User: The target is the Blue (type 1) copper domain-containing protein from Bdellovibrionota.
Target sequence: MNRLFVLALFSAFSVSTHAKTVNMVQAAKAFLGDITDEQASVAYDDPTIEEENKVSELKLKVGDKIKFMNRDEVSHNVSAIESKKKLFDVALQEPGAKNDREIELKQKGTFEVQCAIHPKMKIKLVVE
Starting binder, a 75-residue minibinder: QTEFEKYGDKFVDELEEYYDKEFFKENSDKVRETAKNLIERKSKVTGESAKEVFEKLKAEKPEHYAKAIKKEVLQ

Computed backbone of the complex, before any changes:
Amino acid sequence: MNRLFVLALFSAFSVSTHAKTVNMVQAAKAFLGDITDEQASVAYDDPTIEEENKVSELKLKVGDKIKFMNRDEVSHNVSAIESKKKLFDVALQEPGAKNDREIELKQKGTFEVQCAIHPKMKIKLVVE
Amino acid sequence: QTEFEKYGDKFVDELEEYYDKEFFKENSDKVRETAKNLIERKSKVTGESAKEVFEKLKAEKPEHYAKAIKKEVLQ
């Protein structure tokens, strides 16, 4: 006795607007952004990686995440402020992958991101 | 003397034992300026007073701050 199952296969086209995670690397002389984990792992020993991936601006969206990766020899802190509001304040972060941290971006704005110890290490972060 | 200079100098007192004597002798003014600026920047981020920032930094890992400040000074 054969049962006829009519399976209506609907191809649901989902537009995946999932949050992305962007690496932000604290390197010897600069923040490096939007680079792969593999590039980050060699950035300290390869000044070409640092020079080619030094950025002055990152554009992200609310809901996106930043992975803070300290690949320098010294500890850094990293904060993002606009004159009236703080987006994040990452406490002193020791070198090494075991100390990597993520934060989620919860506010729109244009922020200055810098290390409080090393002020030449700064970028602009635009969160849409 | 600003509150940031006062507490910057106090923070350098906490860090001094982690520096080579020759490095500190030659660079103490730059170390003090860097410490002052660090406290001022943290104060702007957190809204805390210079004293409150100093007490928190002092409670963190002072050797790590000493090394990070030396890098800024020598840069």
Structures and binding effects alike come from a structure prediction model's scoring of the interface, not from measurement. The first trial pairs Leu38Met with Glu72Arg. In the binder's helix 2, Leu38 lies against the target's Ala116 and Ile117; in helix 4, Glu72 lies against the target's His118. What does the pair do to the strength of the complex?

Model: It weakens it greatly, by prediction, so the starting design remains the baseline. The model finds no placement it trusts for either new side chain. Arg72 reverses the charge beside His118 and near the target's Lys120, which may be unfavorable, but Leu38Met changed too, so the blame can't be assigned.

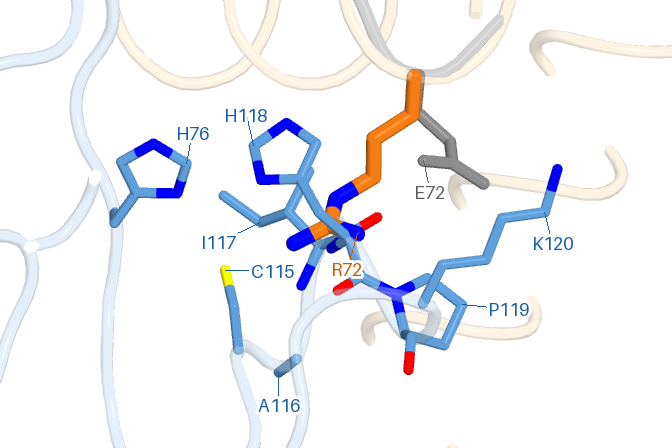
Close-up of Glu72Arg, with the old side chain gray, the new one orange and target residues including Ile117, His118 and Pro119 blue, the variant laid onto the earlier design's pose. Only one of the repeated predictions is pictured each time, with dashes for its possible hydrogen bonds; only those that persist from model to model count as bonds in the text.

User: Next is Lys71Ser alone, in helix 4. Lys71 hydrogen-bonds to the backbone of the target's Ala28, forms a salt bridge with its Asp72 and rests on its Val74. Does this substitution do anything to binding at all?

Model: Yes, it is predicted to strengthen it, and Ser71 joins the baseline. Ser71 still touches Val74 and now hydrogen-bonds to the target's Lys29. Elsewhere, the binder's Arg41 leaves Pro119 and the backbone of Ala116 for Ser79 and Ile81. A salt bridge is lost, so the contacts at position 71 don't explain the gain; the smaller side chain may let the rest of the interface settle better.

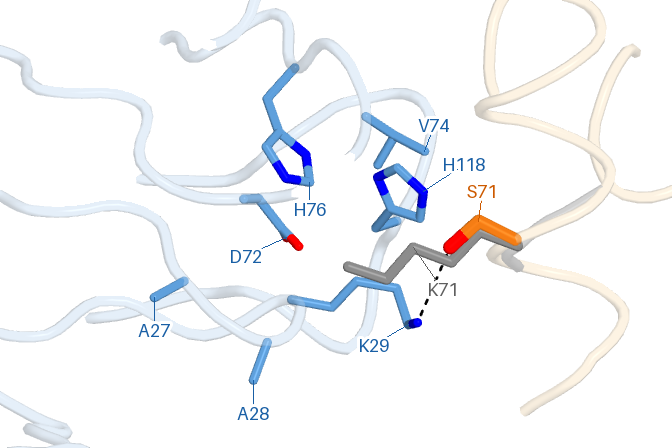
Close-up of Lys71Ser beside the target's Ala28, Lys29, Asp72 and Val74.

User: On that baseline, take Thr34Asn with Arg41Lys, both in helix 2. Thr34 only grazes the target's Ile117. Arg41 is busy: a salt bridge with Glu112, hydrogen bonds to Ser79, Gln114 and the backbones of Ser79 and Glu112, and contact with Ile81, Gln114 and Ala116. Would the pair be a gain or a loss for binding to the target?

Model: A loss, and a large one in the predictions; the baseline stands. Neither new residue gets a dependable position. Lysine keeps the positive charge but can form fewer hydrogen bonds than arginine, which may matter where Arg41 makes so many. Thr34Asn could also contribute.

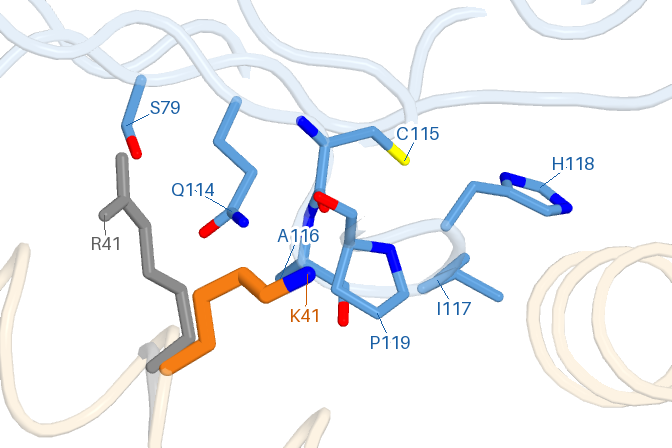
Close-up of Arg41Lys near the target's Ser79, Gln114 and Ala116, the variant laid onto the earlier design's pose.

User: Now Thr34Phe with Glu72Thr. Thr34 grazes the target's Ile117, while Glu72 touches its His118 and Pro119. Classify this variant as affinity-enhancing, affinity-reducing or neutral toward the target.

Model: Affinity-reducing, strongly so by prediction, and it is not kept. The model can't place either residue with any certainty. Phenylalanine is far bulkier than threonine and may not fit beside Ile117, but the loss of Glu72's negative charge is an equally open explanation.

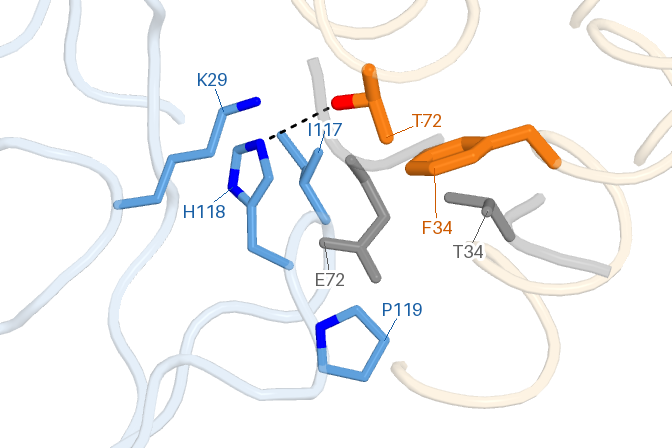
Close-up of Glu72Thr and Thr34Phe with the target's Lys29, Ile117, His118 and Pro119.

User: Position 34 again: Thr34Ile, together with Ala68Ser in helix 4. Thr34 has its slight touch on the target's Ile117. Ala68 lies against Ile117, and its backbone hydrogen-bonds to His118. Does this pair weaken binding?

Model: No, it is predicted to strengthen it, and both substitutions enter the baseline. Ile34 still only brushes Ile117. Ser68 keeps both of Ala68's contacts and adds a side-chain hydrogen bond to the backbone of the target's Ser75. Nearby, Ser71 trades Lys29 for His118, Arg41 loses its contact with Gln114, and Lys42 moves off Ala116. Isoleucine is greasier than threonine, which may suit Ile117, but the trial can't divide the credit.

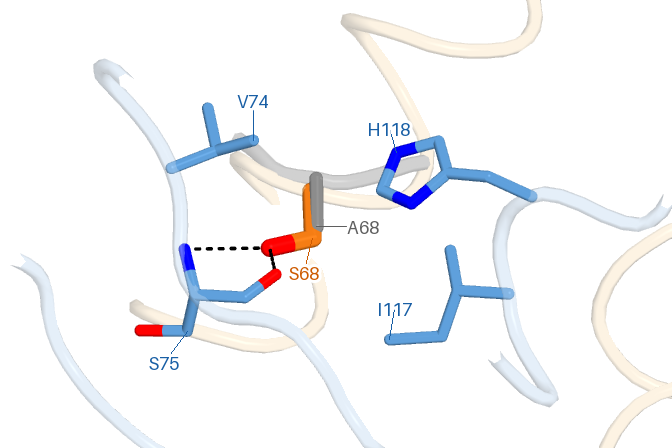
Close-up of Ala68Ser beside the target's Val74, Ser75, Ile117 and His118.

User: Ser68 now hydrogen-bonds to the backbone of the target's Ser75, touches Ile117 and bonds through its own backbone to His118. What does Ser68Glu, on its own, do to the strength of the complex?

Model: It weakens it severely, according to the model, so Ser68 stays. The variant's binding position is no longer predicted with confidence. Glutamate is larger and negatively charged, and either property could be a poor match for a spot beside Ile117.

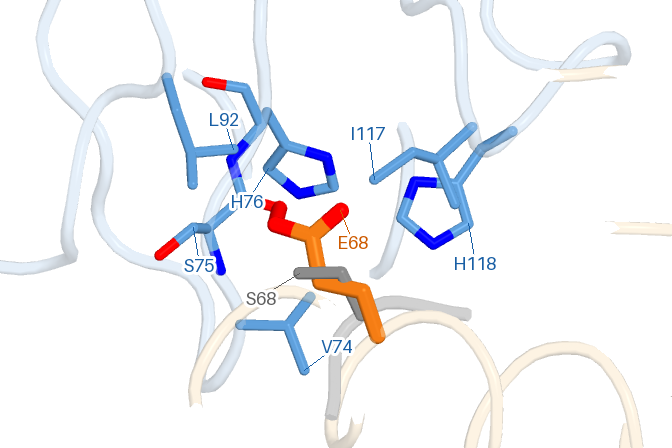
Close-up of Ser68Glu with the target's Ser75, Leu92, Ile117 and His118.

User: What about a greasy residue there? Ser68Val comes with Val45Leu in helix 2, where Val45 touches the target's Ser79, Lys86 and Asp89. Ser68 has the same contacts as before. Does the pair do anything to binding at all?

Model: Yes, it is predicted to weaken it by a wide margin, and the baseline is unchanged. No reliable arrangement emerges for Leu45 or Val68. Valine can't make Ser68's side-chain hydrogen bond, and leucine is larger than valine at position 45; the trial doesn't show which change hurts.

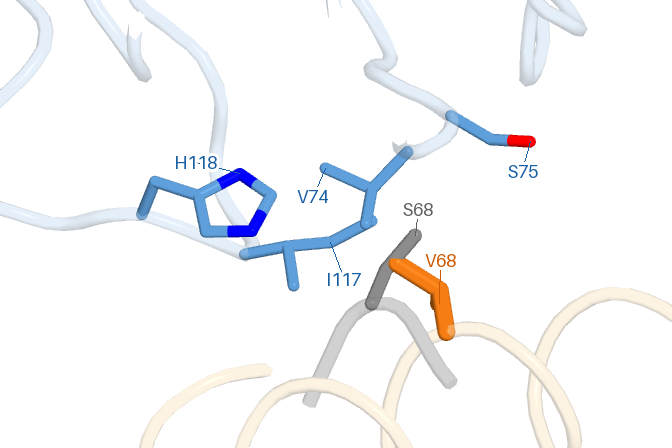
Close-up of Ser68Val beside the target's Val74, Ser75, Ile117 and His118.

User: A set of four follows: Ile39Leu, Arg41Phe, His64Asp and Ser71Glu. Ile39 has no steady target contact. Arg41 holds Glu112, Ser79 and Gln114 by charge and hydrogen bonds and touches Ala116. His64 rests on Glu94, and Ser71 touches Val74 and hydrogen-bonds to His118. Would the set be a gain or a loss for binding to the target?

Model: A loss, predicted to be large, so none of the four is carried forward. Glu71 does gain a salt bridge with the target's Lys29 and keeps its bond to His118. But Phe41 only lies against Ser79, Gln114 and Ala116, with no salt bridge to Glu112, and Asp64 puts a negative charge close to the target's Glu94. Those two changes are the likelier causes, though they aren't separated.

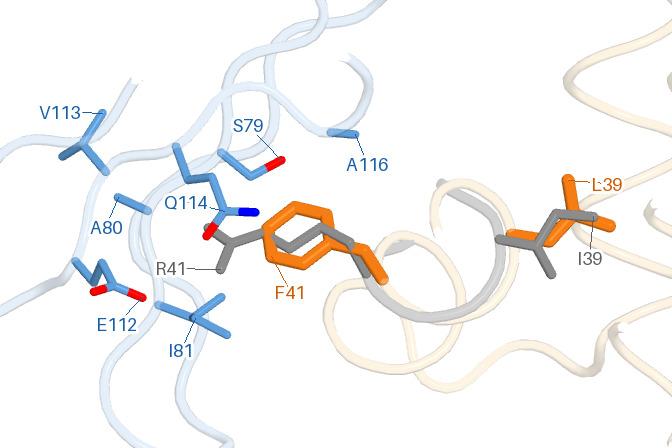
Close-up of Arg41Phe and Ile39Leu near the target's Ser79, Ile81, Glu112, Gln114 and Ala116.

User: Another four: Lys44Leu, Glu60Gln, Lys67Arg and Glu72Asp. Lys44 touches the target's Ile81, and Glu60 just reaches Leu92. Lys67 hydrogen-bonds to the backbone of Glu73 and rests on Val74; Glu72 touches His118 and Pro119. Classify the variant as affinity-enhancing, affinity-reducing or neutral toward the target.

Model: Affinity-reducing, again by a large predicted margin; the baseline holds. Leu44 keeps Ile81, and Arg67 keeps its hydrogen bond but loses Val74. Asp72 keeps His118 but not Pro119, perhaps because aspartate is shorter than glutamate. Gln60 has no steady contact, and the binder's Leu38 loses Ile117. These are modest changes for so large a drop, so the contacts don't fully explain it.

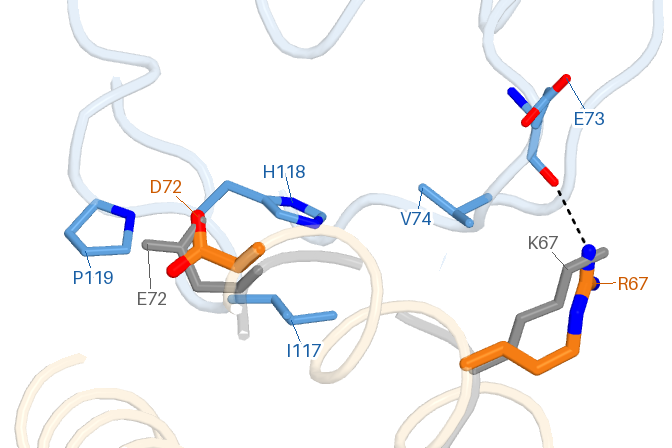
Close-up of Glu72Asp and Lys67Arg with the target's Glu73, Val74, His118 and Pro119.

User: Now Glu16Lys, Asp29Glu, Lys42Gln and Glu63Pro. Only Lys42, in helix 2, steadily touches the target, through a hydrogen bond to Asn77 and a salt bridge with Asp89. Does this set weaken binding?

Model: No, it is predicted to strengthen it, and all four substitutions join the baseline. Gln42 keeps a hydrogen bond to Asp89 but gives up the salt bridge and Asn77, while Arg41 regains contact with Gln114. The other three still make no steady target contact. The contacts therefore don't account for the gain, and no single substitution can claim it.

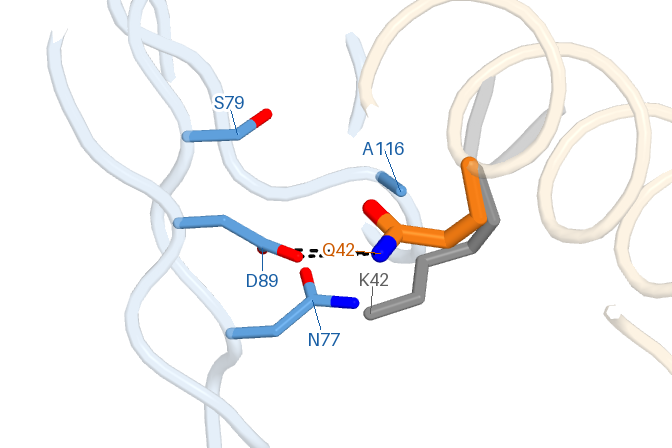
Close-up of Lys42Gln beside the target's Asn77, Ser79, Asp89 and Ala116.

User: From there, four neighbors in helix 2 change: Arg41Lys, Gln42Ala, Lys44Ile and Val45Thr. Arg41 has its full network around Glu112, Ser79 and Gln114, Gln42 bonds to Asp89, Lys44 touches Ile81, and Val45 covers Ser79, Ile81, Lys86 and Asp89. What does the set do to the strength of the complex?

Model: It weakens it a great deal in the predictions, and the baseline remains. Lys41 keeps only Gln114 and Ala116, Ala42 touches nothing steadily, Ile44 shifts to the target's Lys84, and Thr45 holds just Ile81 and Asp89. Losing the salt bridge to Glu112 and the bond to Asp89 is a plausible cause, with the shares unknown.

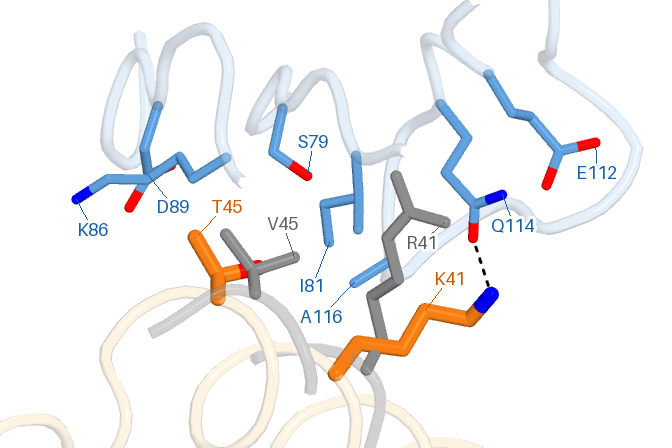
Close-up of Arg41Lys and Val45Thr with the target's Ser79, Asp89, Glu112 and Gln114.

User: In helix 4, take His64Asp, Lys67Gln, Ser68Val and Glu72Ile. His64 rests on the target's Glu94, Lys67 bonds to the backbone of Glu73 and touches Val74, Ser68 holds Ser75, Ile117 and His118, and Glu72 touches His118. Does the set do anything to binding at all?

Model: Yes, it is predicted to weaken it drastically, so nothing is kept. None of the four new side chains is placed with confidence. Asp64 would bring a negative charge toward the target's Glu94, a likely penalty, but three other changes share the result.

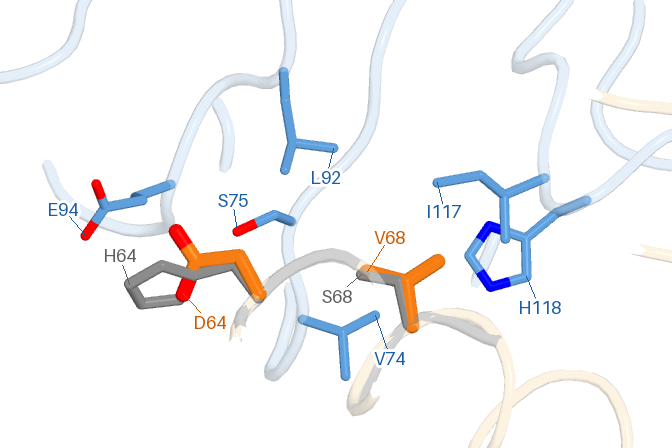
Close-up of Ser68Val and His64Asp near the target's Ser75, Glu94, Ile117 and His118, the variant laid onto the earlier design's pose.

User: Next come Lys61Tyr, Tyr65Asn, Lys67Phe and Glu72Met. Lys61, in the loop before helix 4, forms a salt bridge with the target's Glu94. Tyr65 covers Leu92 and Ile117, Lys67 bonds to the backbone of Glu73 and touches Val74, and Glu72 touches His118. Would the set be a gain or a loss for binding to the target?

Model: A loss, and a heavy one as modelled; the baseline is untouched. The model can't settle where these residues go. Asparagine is a small, polar stand-in for a tyrosine that covers two greasy target residues, and Tyr61 can't replace lysine's charge opposite Glu94. Either could matter, as could the other two.

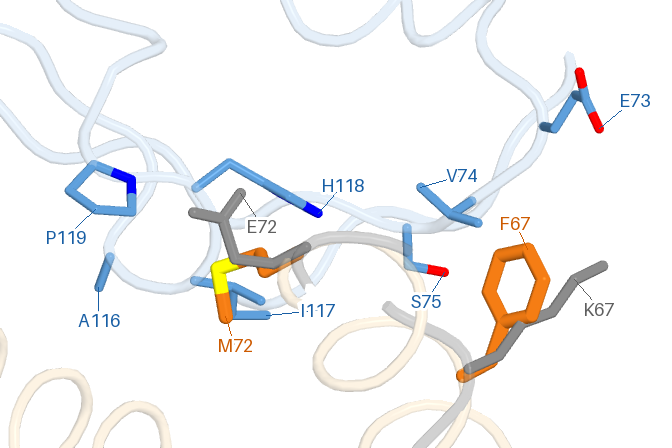
Close-up of Lys67Phe and Glu72Met with the target's Glu73, Val74, His118 and Pro119, the variant laid onto the earlier design's pose.

User: Arg41Thr now stands alone. Arg41 has its salt bridge with the target's Glu112, its hydrogen bonds around Ser79, Glu112 and Gln114, and its contacts with Ile81, Gln114 and Ala116. Classify the variant as affinity-enhancing, affinity-reducing or neutral toward the target.

Model: Affinity-reducing, by a plain predicted margin, so Arg41 stays. Thr41 touches only Ala116. Gln42 picks up a hydrogen bond to Asn77, but Lys44 loses Ile81. With a single substitution the loss belongs to position 41, and the likely reason is that short, uncharged threonine can't pair with Glu112.

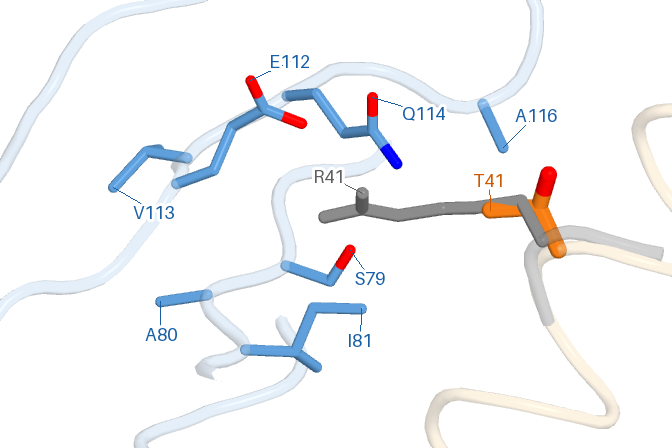
Close-up of Arg41Thr near the target's Ser79, Ile81, Glu112, Gln114 and Ala116.

User: Back to position 68, with Ser68Asp alone. Ser68 bonds to the backbone of the target's Ser75, touches Ile117 and bonds through its own backbone to His118. Does this substitution weaken binding?

Model: Yes, it does, and by a lot in the predictions; serine remains. Asp68 still bonds to the backbone of Ser75 and touches Ser75 and Ile117, but the backbone bond to His118 is gone. Ser71 gains hydrogen bonds to Lys29, while Leu38, Lys44 and Lys67 lose Ile117, Ile81 and Val74 in turn. As with glutamate, a negative charge beside Ile117 is the probable problem.

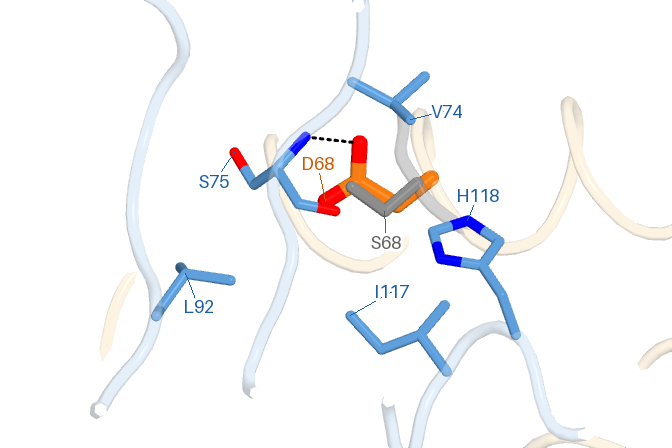
Close-up of Ser68Asp with the target's Val74, Ser75, Ile117 and His118.

User: Then Arg41Thr, Glu60Asp, Tyr65Trp and Ser68Val together. Arg41 anchors to Glu112, Ser79 and Gln114, Glu60 grazes the target's Ala91, Tyr65 covers Leu92 and Ile117, and Ser68 holds Ser75, Ile117 and His118. What does the set do to the strength of the complex?

Model: It weakens it badly, by prediction, and the baseline stays put. No trustworthy position comes out for any of the four. Arg41Thr is already predicted to cost binding alone, so it probably contributes; how much Trp65, Val68 or Asp60 adds is unresolved.

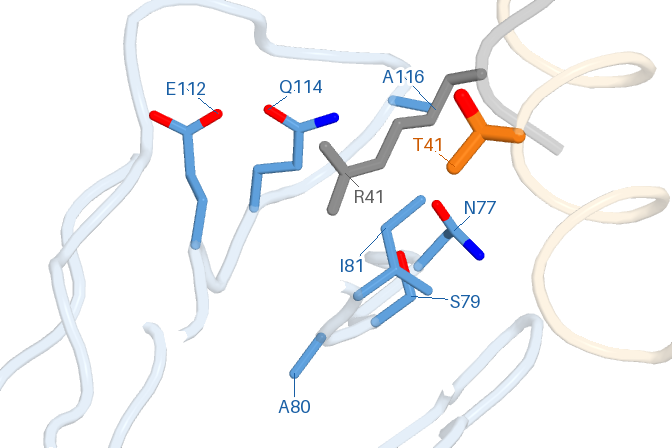
Close-up of Arg41Thr beside the target's Asn77, Ser79, Glu112 and Gln114.

User: One more at position 68: Ser68Ala alone, against the same contacts with Ser75, Ile117 and His118. Does it do anything to binding at all?

Model: Not really; the prediction is neutral, and the baseline keeps serine. Ala68 still touches Ile117 and keeps the backbone bond to His118, losing only the side-chain bond to Ser75. That bond seems to add little, and a small, uncharged residue appears to be enough here.

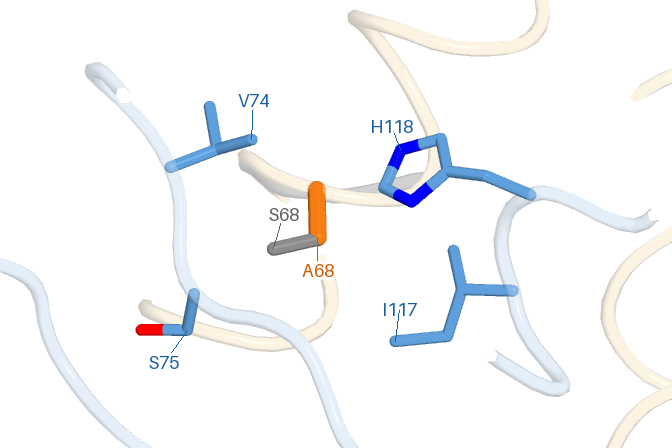
Close-up of Ser68Ala with the target's Val74, Ser75, Ile117 and His118.

User: Now Tyr65Val by itself. Tyr65 covers the target's Leu92 and Ile117. Would it be a gain or a loss for binding to the target?

Model: A loss, plain rather than drastic in the predictions, so Tyr65 is retained. Val65 reaches Leu92 but not Ile117, and Leu38 also loses Ala116. Valine is smaller and lacks the aromatic ring, so it probably covers less of this greasy patch.

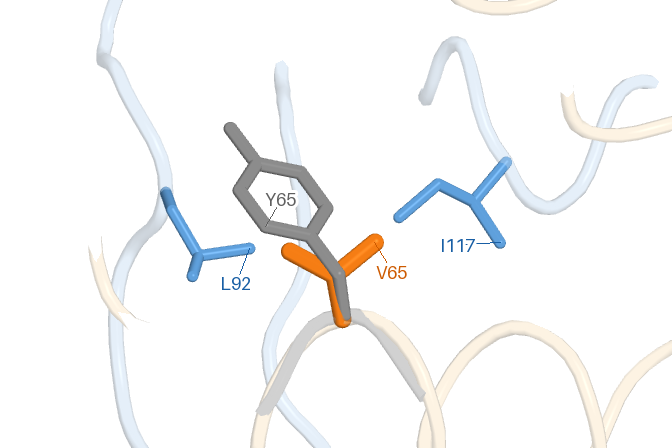
Close-up of Tyr65Val beside the target's Leu92 and Ile117.

User: Finally, Lys61Arg joins Tyr65Val. Lys61 touches the target's Glu94 and forms a salt bridge with it; Tyr65 covers Leu92 and Ile117. Classify the variant as affinity-enhancing, affinity-reducing or neutral toward the target.

Model: Affinity-reducing, plainly so by prediction, and the baseline is final. Arg61 preserves the charge pairing with Glu94, yet Val65 again misses Ile117. The smaller side chain at 65 is the likely cause, since it is also predicted to cost binding alone.

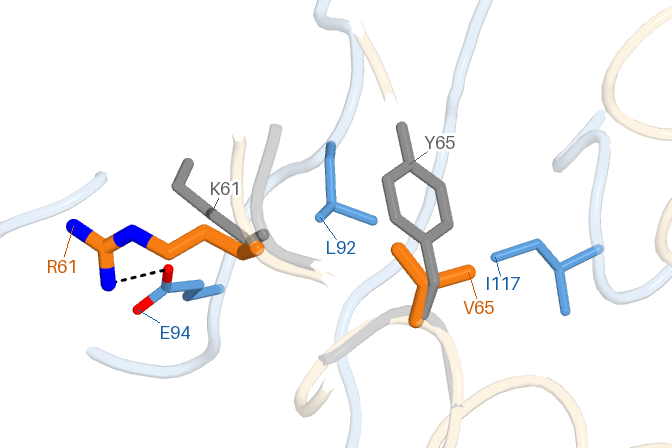
Close-up of Tyr65Val and Lys61Arg with the target's Leu92, Glu94 and Ile117.

User: Which design comes out best, and what separates it from the start?

Model: It is the baseline reached with the Glu16Lys set, carrying Glu16Lys, Asp29Glu, Thr34Ile, Lys42Gln, Glu63Pro, Ala68Ser and Lys71Ser. It is predicted to bind far better than the starting design.
Final binder: QTEFEKYGDKFVDELKEYYDKEFFKENSEKVREIAKNLIERQSKVTGESAKEVFEKLKAEKPPHYAKSIKSEVLQ

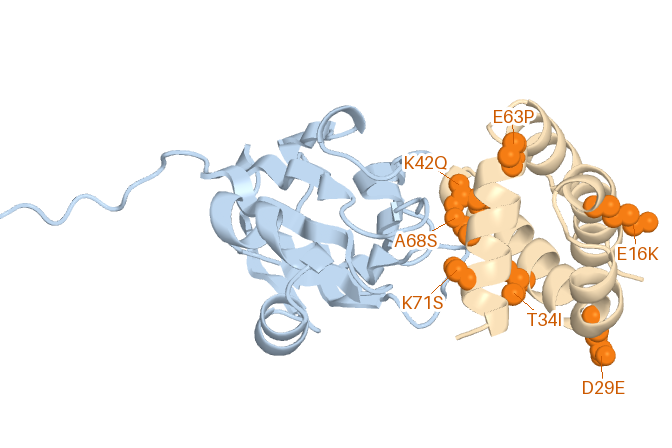
The whole final complex, target pale blue and binder pale orange, with side chains that differ from the start as orange spheres.

User: So what does this target want from a binder?

Model: The predictions favor an arginine at position 41, facing the target's Glu112, Ser79 and Gln114. Threonine alone is costly there, and lysine and phenylalanine appear only in losing combinations. They also favor a large aromatic at 65 over Leu92 and Ile117: valine is worse, while asparagine and tryptophan were never tested alone.

Position 68 calls for something small and uncharged. Serine and alanine score alike, aspartate and glutamate are strongly disfavored, and valine remains unresolved. Serine is preferred to lysine at 71; glutamate there was tried only within a losing set.

Other advice is more tentative. A positive residue at 61 suits Glu94, whereas aspartate at 64 risks repulsion from it. Leu38 and Val45 supply greasy contact, and Lys44, Lys67 and Glu72 are best left alone, since every set that changed them lost. Isoleucine at 34 and glutamine at 42 came in with winning sets, so their own shares are unknown. Above all, the predictions warn against negative charge beside Ile117 and against giving up the arginine that faces Glu112.